Side-chain replacements in a minibinder against ribosomal protein uL18

The target is large ribosomal subunit protein uL18 from candidate-phyla bacteria, or possibly one domain of it: MKKELKKIKQNKKQRQTRVRFKISGTGSRPRLSVFRSNRGLYLQLINDERNKTIVSVNAKEVKDKGTKKELSALAGKLLAQKAMEQGIKEAVFDRGGNKYHGRIKAVAEAAREAGLKI

The starting binder has 66 residues: GEEEDHYGMSPEERERREERFIRNAENRIRDLEEEGSRAARREAALTKEFLRMMRELLADIRRAMQ

Predicted starting complex, target first:
């Protein structure tokens, strides 16, 4: 009885998940994932095949003064620089449910301007 | 157009994505601590500090689901 209910829930969940997700990163084209909050910004380049973060940036690593958008752009540039030091030239952008504007857009565009193909 | 945020993710999908992000950050901290250089330890400390904020966000998401 409990096994039957659990099985039904698992099948339903699998269908919903399968329909919505295909943003995934590889070693040569990792996933650029962004966490944004009122108090900070954290970026990761993730190889989902290995469950490994290749490089990451906490916006606090940026020593400059500026608006949140300006600091986000500098963090995106730093991420691209770290990526290129590891031989990574491309990434797939995962905005993680955030709108593509403001700080999120600033990250992606600055990384692109710094040479990362997104 | 103007309501695209309302069309994004279900709360359950948002919860799963934030849990995955947190797990990736935890794995990164472990790798940095194994590396052990001064730069790696600095990055690990910053990531640990940020991890607290990620967990607070996850808690907020879960409360909003109730």

The site spans the target's strands, including Phe35 and Tyr42, and neighboring loops, with basic residues such as Arg39 and Lys52 around it. The binder meets it with two helices and an N-terminal loop. Nothing here is measured: all structures and effects on binding are computed. Each candidate is made from, and compared with, the best design so far, called the incumbent.

Is a gain, a loss or no change predicted from Asn27→Gln + Leu46→His? A loss, so the starting design stays. In that design, Leu46 in the second helix rests against target Asn58 and Lys60, while Asn27 in the first grazes target Asn51. The candidate cannot be placed reliably. Polar histidine may pack less well than leucine, but either replacement could be responsible.

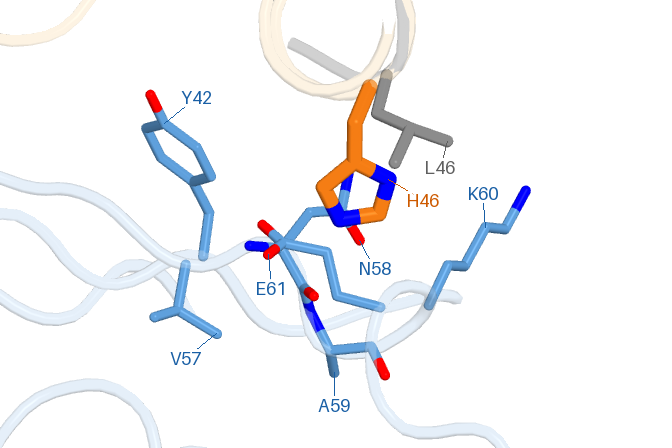
Leu46→His overlaid on the earlier pose, with the old side chain gray, the new one orange and target residues, including Asn58 and Lys60, blue. Dashes in these pictures mark polar contacts in a single prediction; the text counts only contacts that most of the models share.

True or false: Asp5→Glu + Glu18→Asp + Glu43→Val is predicted to favor binding. False; it is expected to disfavor binding strongly, and is dropped. Loop residue Asp5 and first-helix Glu18 only brush the target in the incumbent, whereas second-helix Glu43 hydrogen-bonds to target Ser56. Valine cannot make that bond, a possible cause, though the candidate has no dependable pose and no replacement is tested alone.

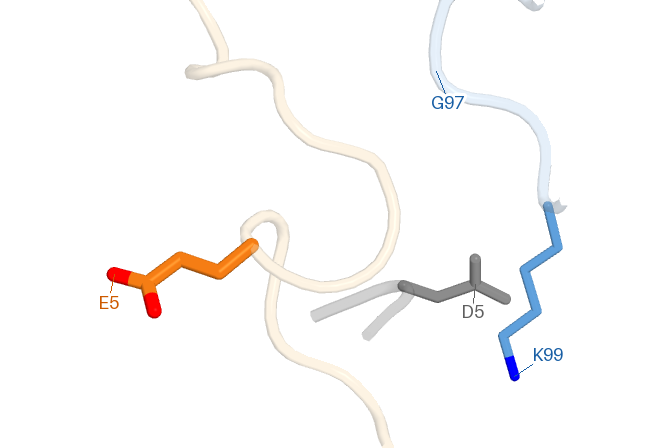
Asp5→Glu overlaid on the earlier pose, near target Gly97 and Lys99.

Is Phe21→Trp a predicted upgrade? Yes, and it is carried forward. In the first helix, Phe21 lies against target Ser33, Val34, Phe35, Tyr42 and Gln44. Tryptophan keeps the packing with Val34 and Phe35 and, having a ring NH, hydrogen-bonds to Ser33. The binder also shifts, letting its Arg17 bond to the backbone of target Gly96, so the benefit may be partly indirect.

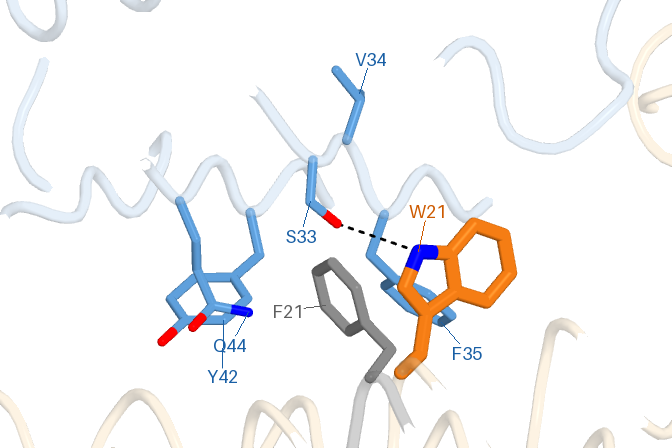
Phe21→Trp among target Ser33, Val34, Phe35, Tyr42 and Gln44.

Gain, loss or no change in computed binding from Leu57→Asp? A gain, and Asp57 is kept. In the incumbent, this second-helix leucine has no lasting contact, and aspartate only skims target Phe35. The contacts do not explain the result, although a negative charge may suit so basic a target.

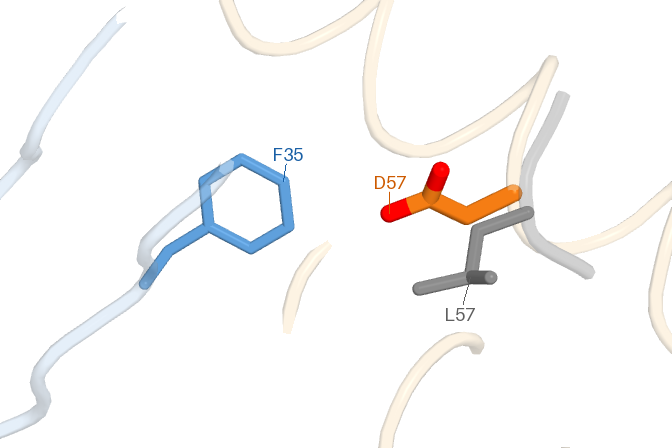
Leu57→Asp beside target Phe35.

True or false: Glu18→Leu + Trp21→Phe improves modelled binding. False; it is far worse, and the incumbent stands. Leu18 packs against target Phe35, which glutamate hardly reaches, but position 21 gives up its hydrogen bond to target Ser33. Binder Asp5 and Arg17 also lose contacts with target Asn98. The added nonpolar contact apparently cannot make up for the losses.

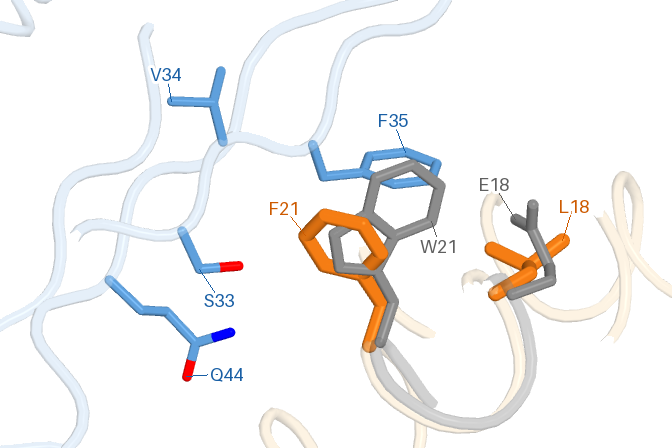
Glu18→Leu + Trp21→Phe with target Ser33, Val34, Phe35 and Gln44.

Is Glu18→Leu alone an upgrade? No, a large predicted downgrade, and it is set aside. Glu18 has only a glancing contact with target Phe35, and the candidate yields no trustworthy pose, so the contacts offer no explanation. In this sequence, leucine is costly even with Trp21 retained.

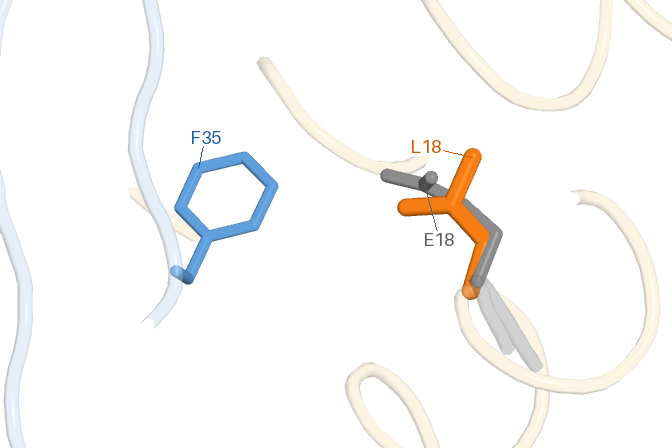
Glu18→Leu overlaid on the earlier pose, beside target Phe35.

Does Asp31→Tyr bring a gain, a loss or no change? A large predicted loss, so Asp31 stays. From the first helix, it forms a salt bridge with target Lys52, while tyrosine scarcely meets that lysine. A bulky neutral ring seems a poor substitute for the charge pair.

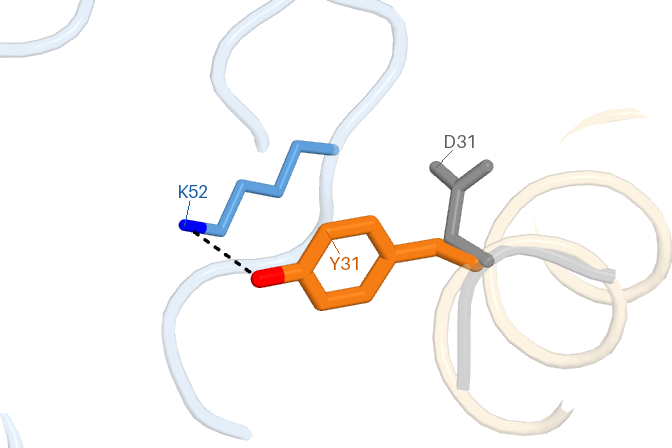
Asp31→Tyr near target Lys52, with the old binder overlaid on the new pose.

True or false: Arg28→Met is expected to strengthen binding. False; predicted binding is much weaker, and Arg28 remains. This first-helix arginine lies along target Thr53 and hydrogen-bonds to its backbone. Methionine is also long but has no side-chain donor, which may be why the candidate finds no reliable placement.

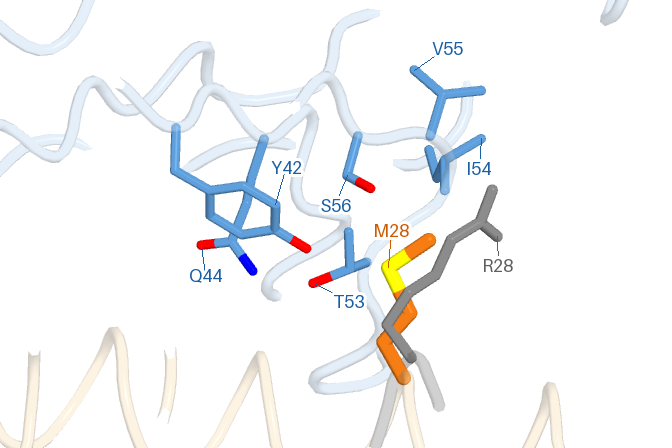
Arg28→Met with target Thr53, Ile54, Val55 and Ser56.

Is Asp5→Glu + Trp21→Tyr + Phe50→Met an upgrade? Yes, a predicted upgrade, and all three enter the incumbent. Glu5 preserves the aspartate's salt bridge to target Arg36. Tyr21 still packs against target Val34 and Phe35, but bonds to the Val34 backbone instead of Ser33. In the second helix, Met50 keeps target Phe35 and Tyr42 while releasing Gly40, Leu41 and Asn58. Flexible methionine may fit better against the rings, but the credit cannot be divided.

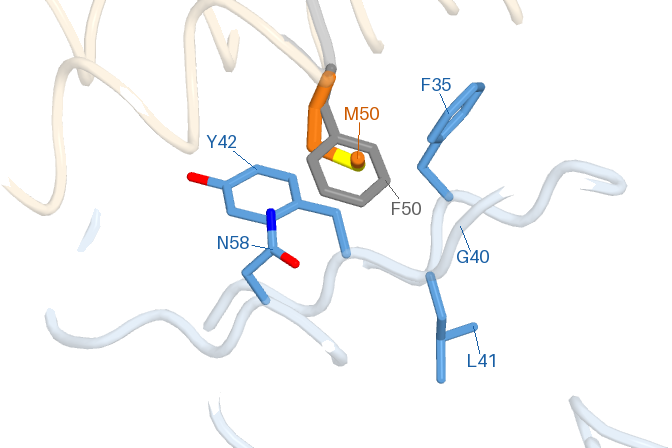
Phe50→Met with target Phe35, Gly40, Leu41, Tyr42 and Asn58.

Gain, loss or no change from Arg20→Glu + Met53→Tyr? Essentially no predicted change, so neither is kept. Binder Arg20, in the first helix, pairs with target Asp48 and Asp94 but sits near the like charge of target Arg31. Glutamate reverses this, pairing with Arg31 while lying close to Asp48. In the second helix, Tyr53 retains methionine's contact with target Arg39 but not Phe35. The trades may roughly cancel.

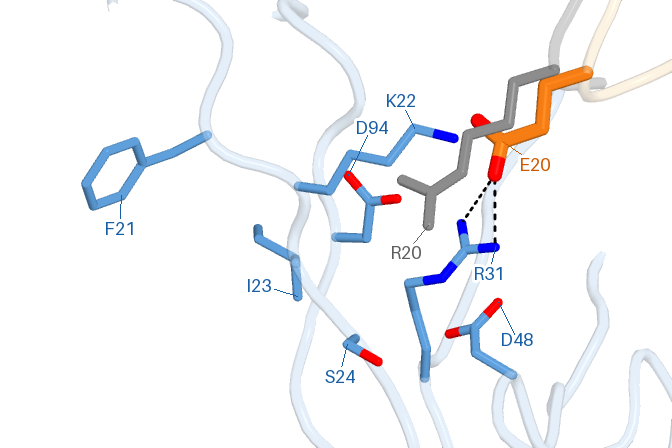
Binder Arg20→Glu with target Lys22, Ile23, Arg31, Asp48 and Asp94.

True or false: Arg28→Gln + Met53→Leu favors computed binding. False; it is about the same, and the incumbent holds. Gln28 stays against target Thr53 without the backbone hydrogen bond, and Leu53 touches target Phe35 and Arg39 as methionine does. That bond therefore looks dispensable here, and the earlier trouble with Met28 may have more to do with lost polarity.

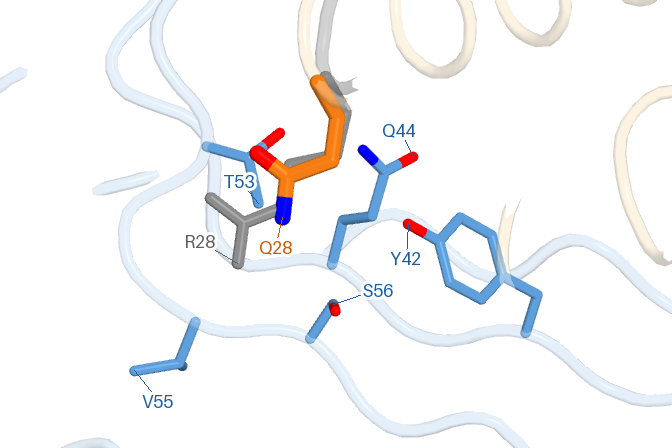
Arg28→Gln with target Thr53, Val55 and Ser56.

Is Met54→Leu an upgrade? No, a steep predicted downgrade, and Met54 is retained. Both side chains reach target Phe35 from the second helix. With leucine, however, binder Met53 leaves that ring and binder Glu13 loses its salt bridge to target Arg20. The branched side chain may disturb packing that slender methionine allows.

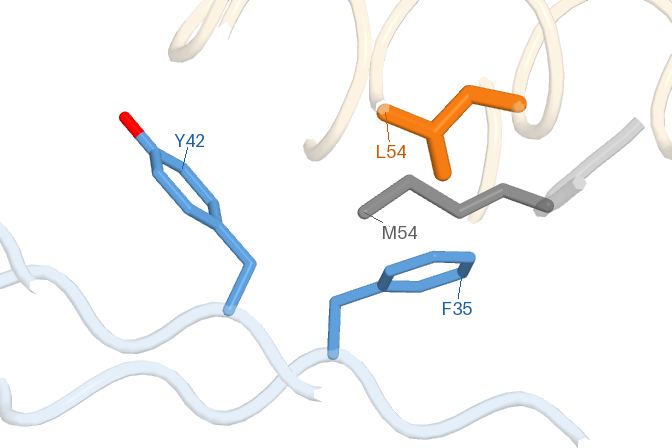
Met54→Leu beside target Phe35 and Tyr42.

Gain, loss or no change from Glu18→Leu + Tyr21→Phe? A large predicted gain, giving a new incumbent. Leu18 settles on target Phe35, which glutamate only brushes. Phe21 gives up tyrosine's bond to target Val34 but spreads across Ser33, Val34, Phe35, Tyr42 and Gln44. The binder shifts, its Arg14 bonding to the backbone of target Arg36 and its Arg17 to target Ser33 and the Val34 backbone.

The earlier candidate with Leu18 and Phe21 fares badly, yet differs from this one only in having Asp5 and Phe50. The pair's value thus appears to depend on Glu5, Met50 or both; perhaps the slimmer Met50 leaves room for the shift.

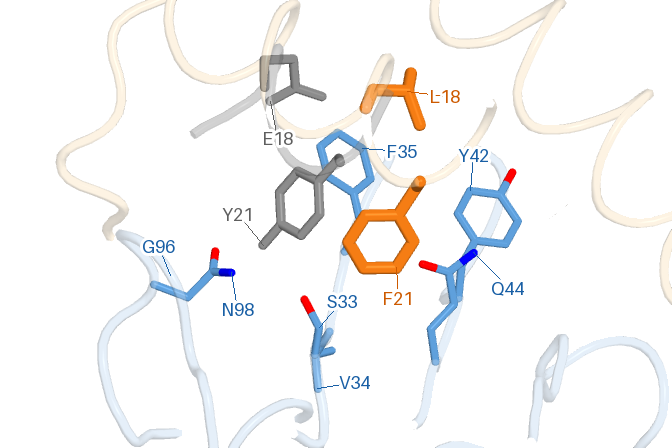
Glu18→Leu + Tyr21→Phe among target Ser33, Val34, Phe35, Tyr42 and Gln44.

True or false: Tyr7→Glu is predicted to help binding. False; it makes little difference and is not adopted. Either side chain at this loop position only grazes the target around Gly97. Binder Glu4 picks up contacts with target Gly102 and Arg103, which seem to add little.

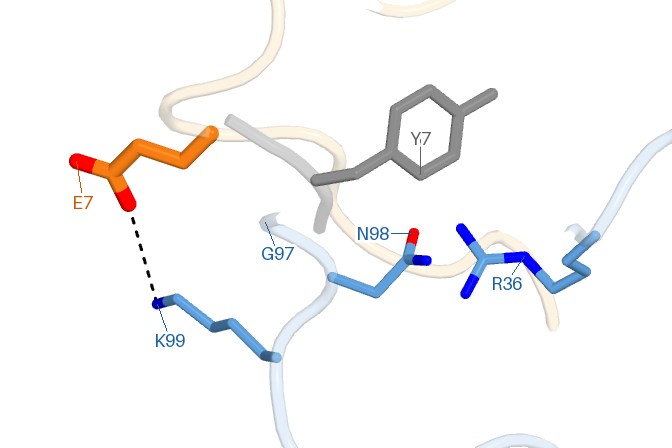
Tyr7→Glu near target Arg36, Gly97, Asn98 and Lys99.

Is Glu3→Arg + Glu5→Phe + Asn27→Asp an upgrade? No, more of a predicted sidegrade, leaving the incumbent in place. Loop position 3 has no stable partner either way, Phe5 forfeits the salt bridge to target Arg36, and Asp27 loses a faint contact with target Asn51. Unless the replacements offset one another, that bridge matters little.

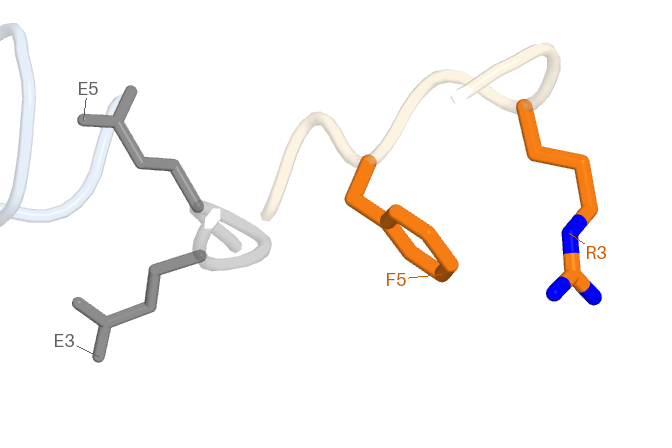
Glu3→Arg + Glu5→Phe, with the old binder overlaid on the new pose and no target residue near enough to draw.

Does Asp57→Ala give a gain, a loss or no change? A large predicted loss, so Asp57 stays. In the incumbent's present pose, it hydrogen-bonds to target Ser37 and Tyr42 and forms a salt bridge with target Arg39. Alanine does none of this. The binder moves, and its Arg14 and Arg17 lose their bonds to the target strand, suggesting that Asp57 now anchors the wider arrangement.

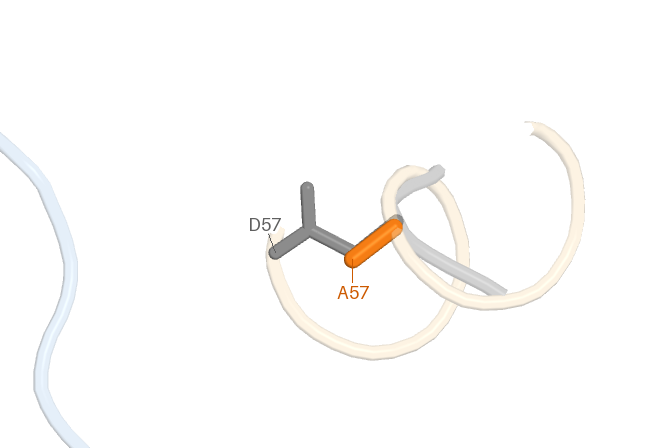
Asp57→Ala, with the old binder overlaid on the new pose and no target residue within drawing range.

True or false: Glu5→Arg + Phe21→Ile + Glu43→Asp favors modelled binding. False; it is far worse and is discarded. Ile21 keeps only target Phe35 from the ring's broad footprint. The shorter Asp43 misses the salt bridge Glu43 now makes with target Lys82, and Arg5 trades the bridge to target Arg36 for a backbone hydrogen bond. As the pose shifts, binder Asn24 and Thr47 lose bonds to target Gln44 and Ser56, respectively. Any of the replacements could contribute.

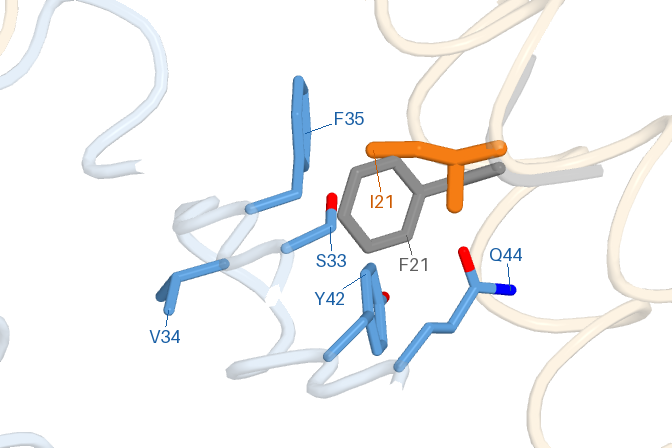
Phe21→Ile with target Ser33, Val34, Phe35, Tyr42 and Gln44.

Is Glu3→Ser an upgrade? No, it is computed to be a sidegrade, and Glu3 stays. Neither residue holds a contact with the target, which probably explains the indifference.

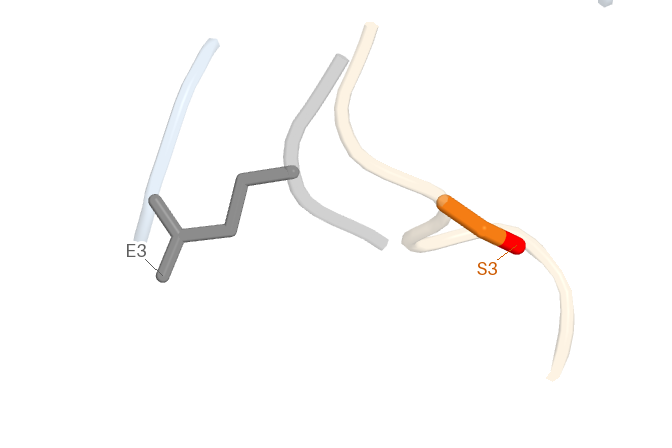
Glu3→Ser, with the old binder overlaid on the new pose and no target residue close enough to show.

The best design overall comes from Glu18→Leu + Tyr21→Phe. It differs from the start by Asp5→Glu + Glu18→Leu + Phe50→Met + Leu57→Asp and is predicted to bind far better, with a confidently modelled interface: GEEEEHYGMSPEERERRLERFIRNAENRIRDLEEEGSRAARREAALTKEMLRMMREDLADIRRAMQ

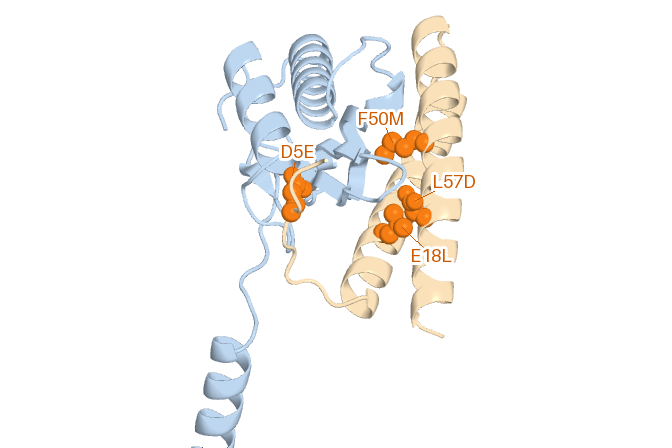
The whole final complex, with the target pale blue, the binder pale orange and side chains that differ from the start as orange spheres.

The predictions favor a nonpolar core over target Phe35 and Tyr42, made of an aromatic ring at binder position 21, leucine at 18, and methionines at 50 and 54. These choices seem interdependent: the preferred ring varies with the rest of the sequence, and Leu18 succeeds only in the company of Phe21, Met50 and Glu5.

Around that core, they favor aspartates at binder positions 31 and 57, facing target Lys52 and Arg39, and a long polar residue at 28 against target Thr53. Binder Arg14, Arg17 and Glu43 add polar contacts, though none is tested alone. Binder positions 3 and 7 look tolerant, as do 20 and 53 in the combinations tried. The replacements to avoid, by these predictions, are those that remove the charge at 31 or 57, or put methionine at 28 or leucine at 54. Isoleucine at 21, shorter side chains at 43 and histidine at 46 are also suspect, although each appears only alongside other replacements.